The target was a bacterial DUF3830 family protein, or possibly one domain of it, with this sequence: MKRFKENLLFSFPKEGVVARARLFRDIAPKTVKKIVSALPFEGMSHHGIYSGSECVLLLNQFIKIEKENARSSVKKGEIGFTYMKAGQSYGVNEDFSEICWFYDIDAEPRMWEGPVMVNVFAEFINPFDDFFSICRRMRREGVKELKIEMEE

The starting design was a 90-residue minibinder: GMTLKEFLEELLAMVSVDSETFDFLEEVAEKLVEENPDASPKELFKEIRKAYLEWRKKNKAGKEKDIIIAFIAGAVVLAIMKYRKQKKKE

The site on the target combined strand residues (H46, L58, F96), loops (around I49, Y90 to E94, W112 and V143) and a helix carrying R139 and R140. The binder's first helix lay against target I49, R139 and R140, and its third met Y90, G91 and W112. Its fourth helix ran from the target's V92 to E94 stretch, past L58 and F96, to I49 and Y50.

All structures and outcomes described here came from computational prediction, and none was measured in a laboratory. Each step applied one or more swaps to the reference, meaning the highest-ranked design up to that point, and was compared with it.

Step 1 made the swap K65N in a binder loop, where the lysine had only grazed target L58, L59, N60 and E94. Predicted binding was weaker. N65 held no steady contact, and nearby D66 and I67 lost their packing against target E94 and M111, respectively. The short amide may have supported this region less well than a longer side chain.

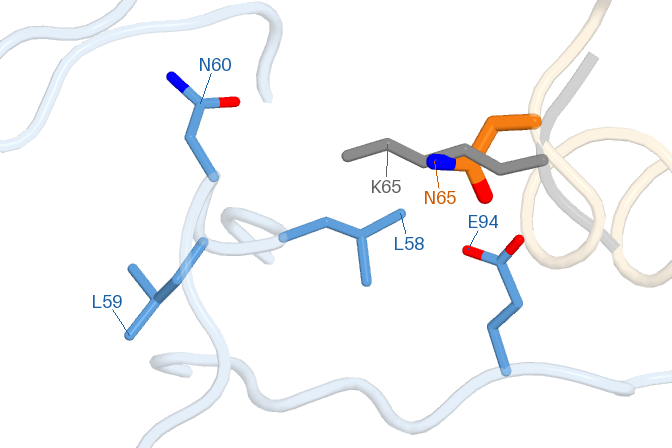
K65N near target L58, L59, N60 and E94, with the old side chain in gray, the new one in orange and target residues in blue. Here and below, any dashes link polar atoms that lie close in one sampled model; the discussion ignores those that don't recur across predictions.

Step 2 combined D66S+L78I in helix 4. D66 had lain against target V92 and E94, close to the latter's like charge, with hydrogen bonds to N93 and E94, while L78 had touched Y50. The ranking was essentially unchanged. S66 kept the backbone-mediated bonds and added a bond to E94, and I78 reached both I49 and Y50. Any relief of charge repulsion may have been offset by lost contacts with target M111 and H46.

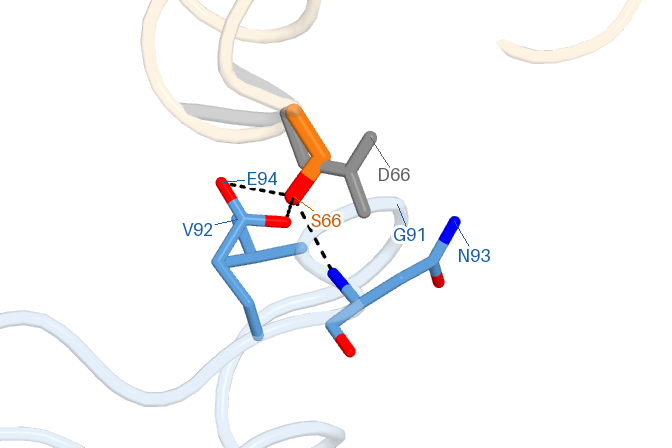
D66S beside target G91, V92, N93 and E94.

Step 3 tested K65R+I68L, replacing the loosely engaged lysine and a helix 4 isoleucine that rested on target H46 and L58. Computed binding stayed level. R65 formed a hydrogen bond to the target's L59 backbone, while L68 kept L58 but let go of H46. Both swaps were conservative, and their small effects may have cancelled.

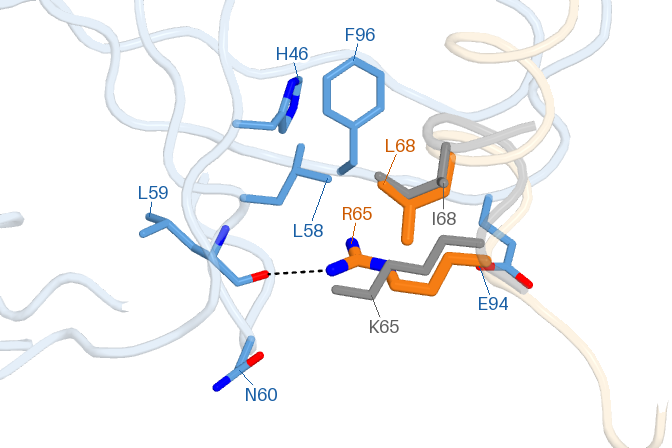
K65R+I68L with target H46, L58, L59, N60, E94 and F96.

In step 4, M14T replaced a helix 1 methionine that lay against target I49 and R139. The result was a predicted loss. T14 touched H47 and R139 but no longer I49. That shift need not have been the cause, since threonine also brought a polar hydroxyl to a packing position.

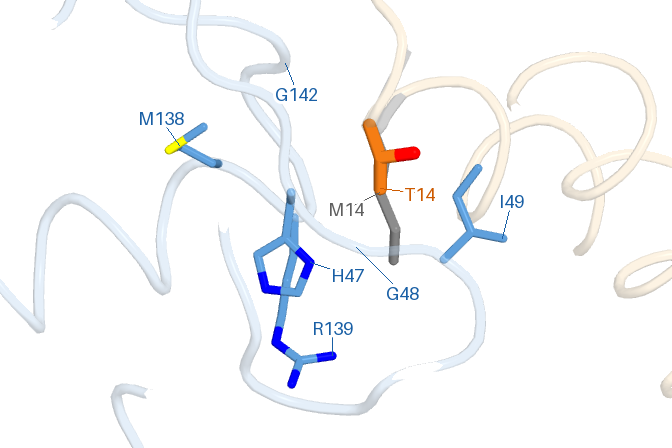
M14T among target H47, G48, I49, M138, R139 and G142.

Step 5 introduced V15L at the next position, where valine had touched target I49. The design was predicted to bind better and became the reference. L15 reached both H46 and I49, and binder F71 gained contacts with target Y50 and M111, although I68 and L78 lost theirs with H46 and Y50, respectively. Leucine's extra length probably filled the space between the target's histidine and isoleucine more completely.

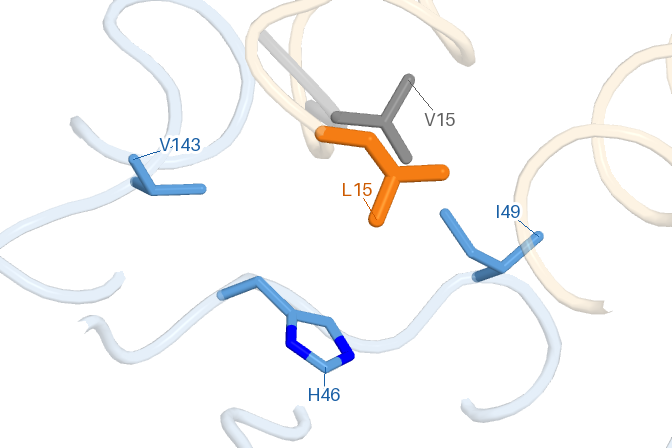
V15L next to target H46, I49 and V143.

Step 6 paired L11I+A75S. L11 in helix 1 had only brushed target I49, whereas A75 in helix 4 had sat directly against it. There was no clear predicted change. I11 remained peripheral, and S75 made only light contact with I49 and Y50. Both swaps roughly preserved side-chain size, which probably made them easy to accommodate.

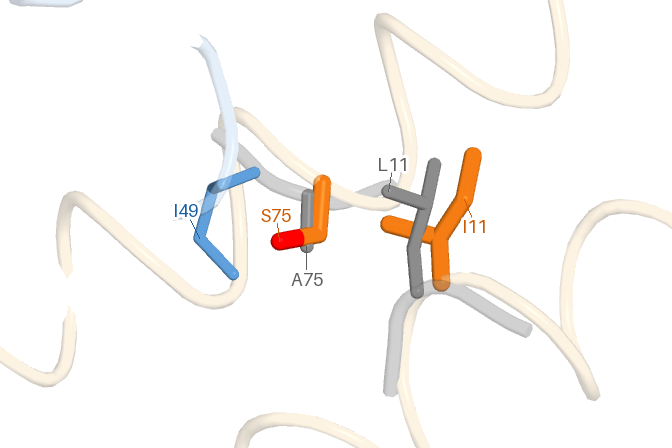
L11I+A75S around target I49.

Step 7 applied L15I+R49E. L15 had bridged target H46 and I49, and binder R49 in helix 3 was by then only loosely near G91 and N93. The variant ranked lower. I15 kept both partners and E49 bonded to N93, but binder K42 left target W112, I67 left L58, and D66 lost its bond to the N93 backbone. Either the altered branching at position 15 or the charge reversal near the target's E94-bearing loop could have been responsible.

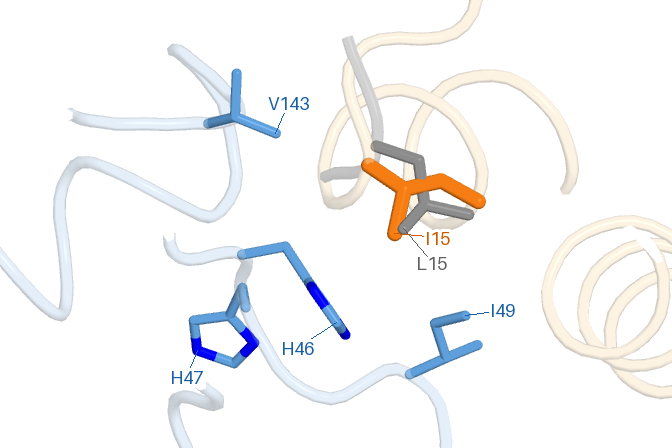
L15I with target H46, H47, I49 and V143.

In step 8, M14P replaced the methionine, which in this reference touched target H47, I49 and R139. Predicted binding was about the same. Like threonine, proline contacted H47 and R139 without I49, so losing I49 did not by itself explain the earlier drop. A nonpolar ring may have suited the spot better than a hydroxyl, and near the end of the helix it would have cost little structure.

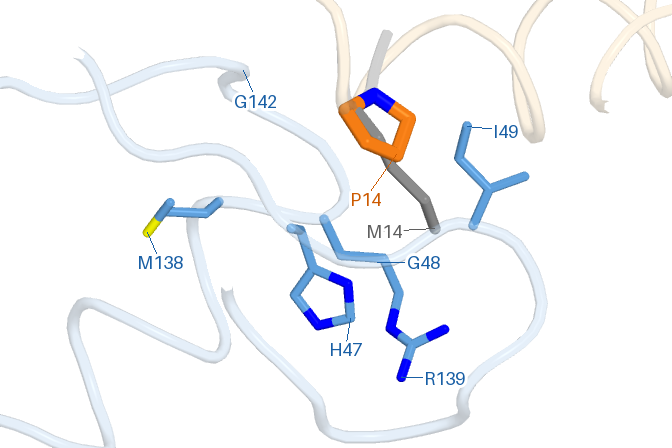
M14P among target H47, G48, I49, M138, R139 and G142.

Step 9 made A70P within helix 4, where alanine had sat at the fringe of target Y50 and G91. Computed binding went down sharply. P70 touched G91 and V92 and made a backbone hydrogen bond to Y50, and binder I67 shifted onto target E94. Meanwhile D66 lost its packing against N93 and E94 and its bond to the N93 backbone. Proline lacks the amide hydrogen needed inside a helix, so it probably distorted the segment that positioned D66.

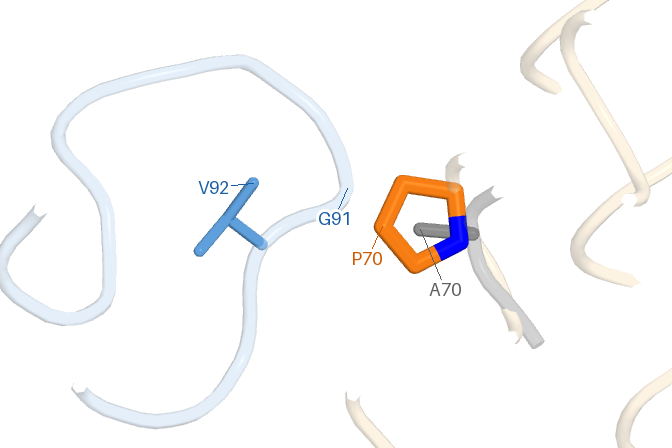
A70P beside target G91 and V92.

Step 10 tried A13R in helix 1, at an alanine in faint contact with target M138, R139, R140 and G142. The ranking held steady. R13 lay along R140, but an extra contact between like-charged side chains at the edge of the site probably offered little net benefit.

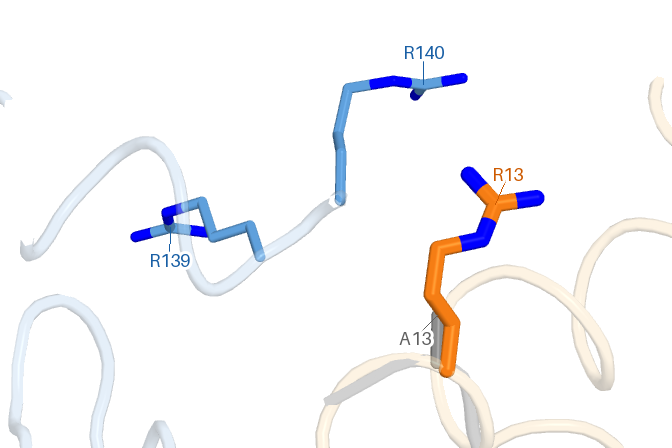
A13R near target R139 and R140.

In step 11, A75K replaced the alanine resting on target I49. This gave a large predicted loss. K75 still touched I49, but contacts were rearranged across the interface: binder L15 left target H46, and K42 and K46 left W112 and Y90, despite some new contacts from helix 4. Since serine had been tolerated, the likely problem was a long, charged side chain in a tight hydrophobic spot.

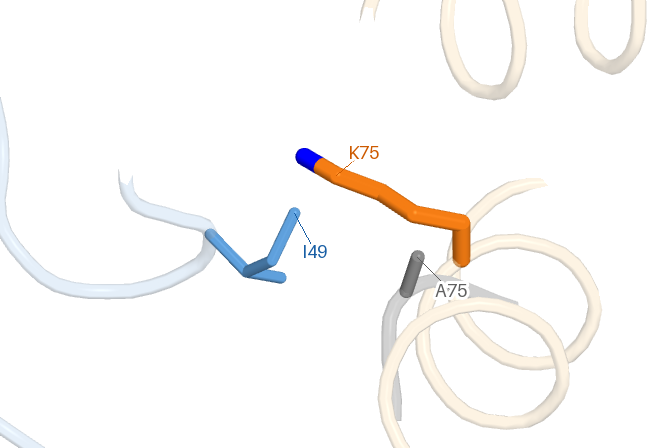
A75K against target I49.

Step 12 introduced F71Q in helix 4, where the aromatic ring had contacted target H46, Y50 and M111. The prediction was neutral. Q71 only skimmed H46, I49 and Y50, while binder D66 gained a backbone hydrogen bond to target E94. The ring apparently contributed less than its contacts suggested.

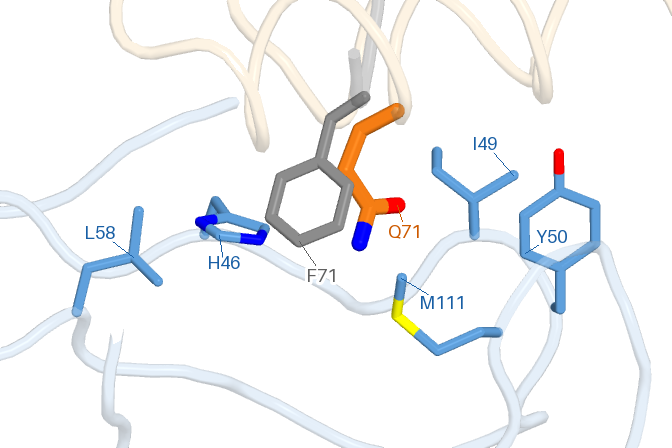
F71Q with target H46, I49, Y50, L58 and M111.

Step 13 combined P41R+G74D. P41 in helix 3 had been in slight contact with target W112, and G74 in helix 4 with Y50. Predicted binding was stronger, and this design became the reference. R41 lay against W112 and hydrogen-bonded to its backbone, while D74 bonded to Y50 and touched both aromatic residues. Binder K46 and F71 lost contact with target Y90 and Y50, respectively. The new side chains plausibly supplied packing and polar bonds that proline and glycine could not, but their separate contributions were unresolved.

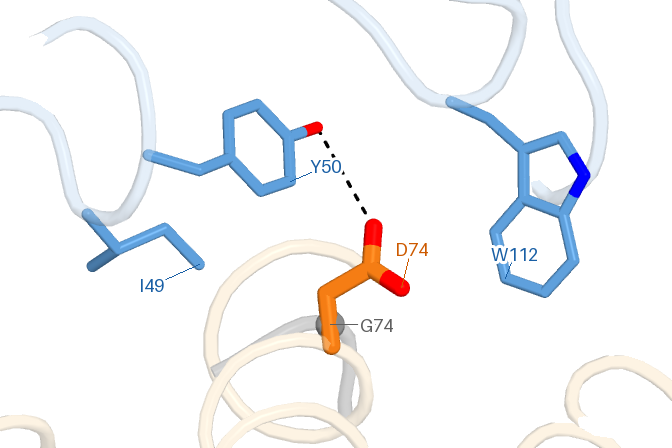
G74D beside target I49, Y50 and W112.

Step 14 made K65L, at the loop lysine that lightly touched target L58, L59 and N60. Computed binding hardly moved. L65 stayed marginal, just reaching L58. With arginine and leucine both tolerated, positive charge seemed unnecessary here, and the contacts did not fully explain why asparagine had fared worse.

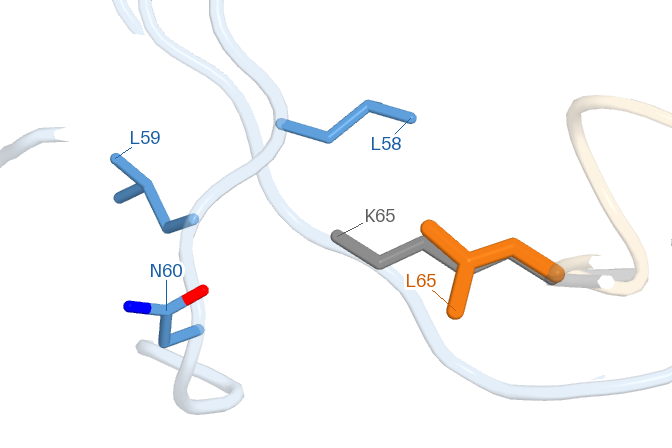
K65L near target L58, L59 and N60.

Step 15 tested R41E+I67L. R41 had been packed and hydrogen-bonded to target W112, and I67 had sat against L58 and F96. The design was predicted to bind far worse. E41 retained only a glancing contact with W112, whereas L67 kept both partners. Binder L15 and F71 also left target H46, and D66 lost its bond to the E94 backbone. Losing the arginine's hold on W112 was a plausible cause, although the changed shape at position 67 could also have displaced helix 4.

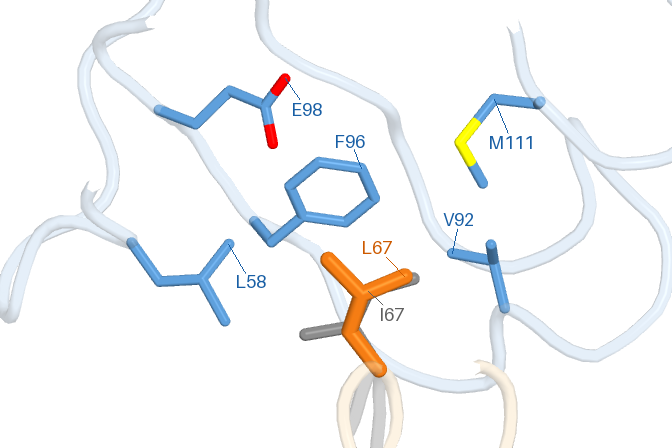
I67L with target L58, V92, F96, E98 and M111.

Step 16 paired K46A+F71M. Binder K46 was only weakly touching target Y90, and F71 rested on H46 and M111. The variant ranked about level with the reference. A46 remained peripheral, and M71 contacted target H46 and I49. Together with the glutamine result, this suggested that position 71 did not need an aromatic ring.

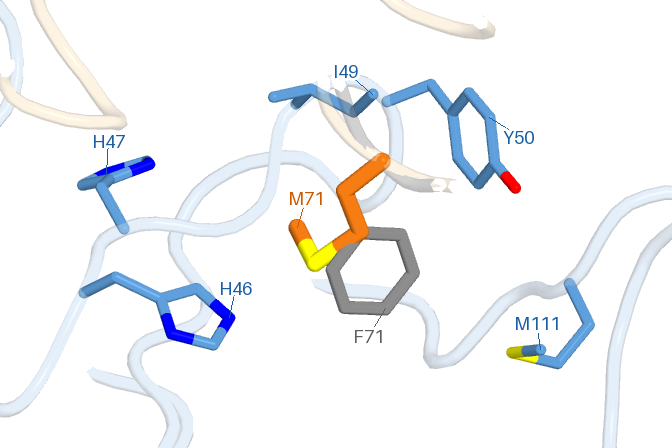
F71M among target H46, H47, I49, Y50 and M111.

The best design overall came from step 13 and carried V15L+P41R+G74D. It ranked far higher than the start, and its interface was predicted with confidence. Its sequence was: GMTLKEFLEELLAMLSVDSETFDFLEEVAEKLVEENPDASRKELFKEIRKAYLEWRKKNKAGKEKDIIIAFIADAVVLAIMKYRKQKKKE

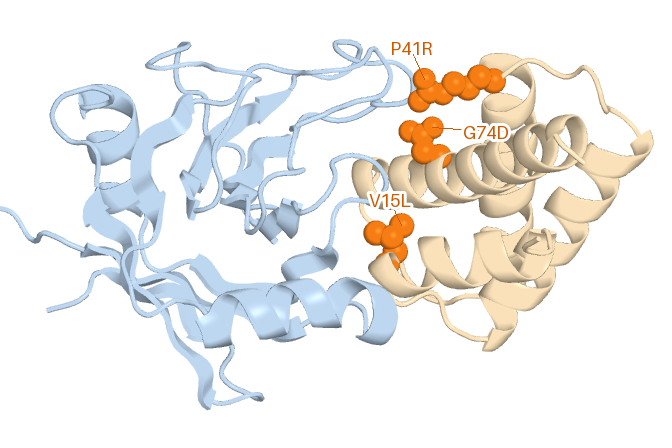
The final complex, with the target in pale blue, the binder in pale orange and side chains that differ from the start as orange spheres.

Taken together, the predictions favored a binder that covered target H46 and I49 with nonpolar side chains and engaged Y50 and W112 through both packing and hydrogen bonds. Leucine at binder position 15 served the first purpose and was the only swap shown to give a predicted gain on its own, with methionine or proline acceptable beside it at 14. R41 and D74 served the second purpose as a pair. The modelled interface also rested on aliphatic residues at 67 and 68 against target L58 and F96, and on a short polar residue at 66, aspartate or serine, bonded to the N93 and E94 stretch. Binder S16 at target V143, and K42 and F45 at Y90 and W112, completed it but were never varied.

The predictions favored keeping position 75 small and helix 4 unbroken, while positions 13 and 71 were permissive. They weighed most heavily against proline at 70, lysine at 75 and R41E+I67L, and also against threonine at 14, asparagine at 65 and L15I+R49E. A new local contact was not enough for a predicted gain, particularly when established contacts elsewhere were lost.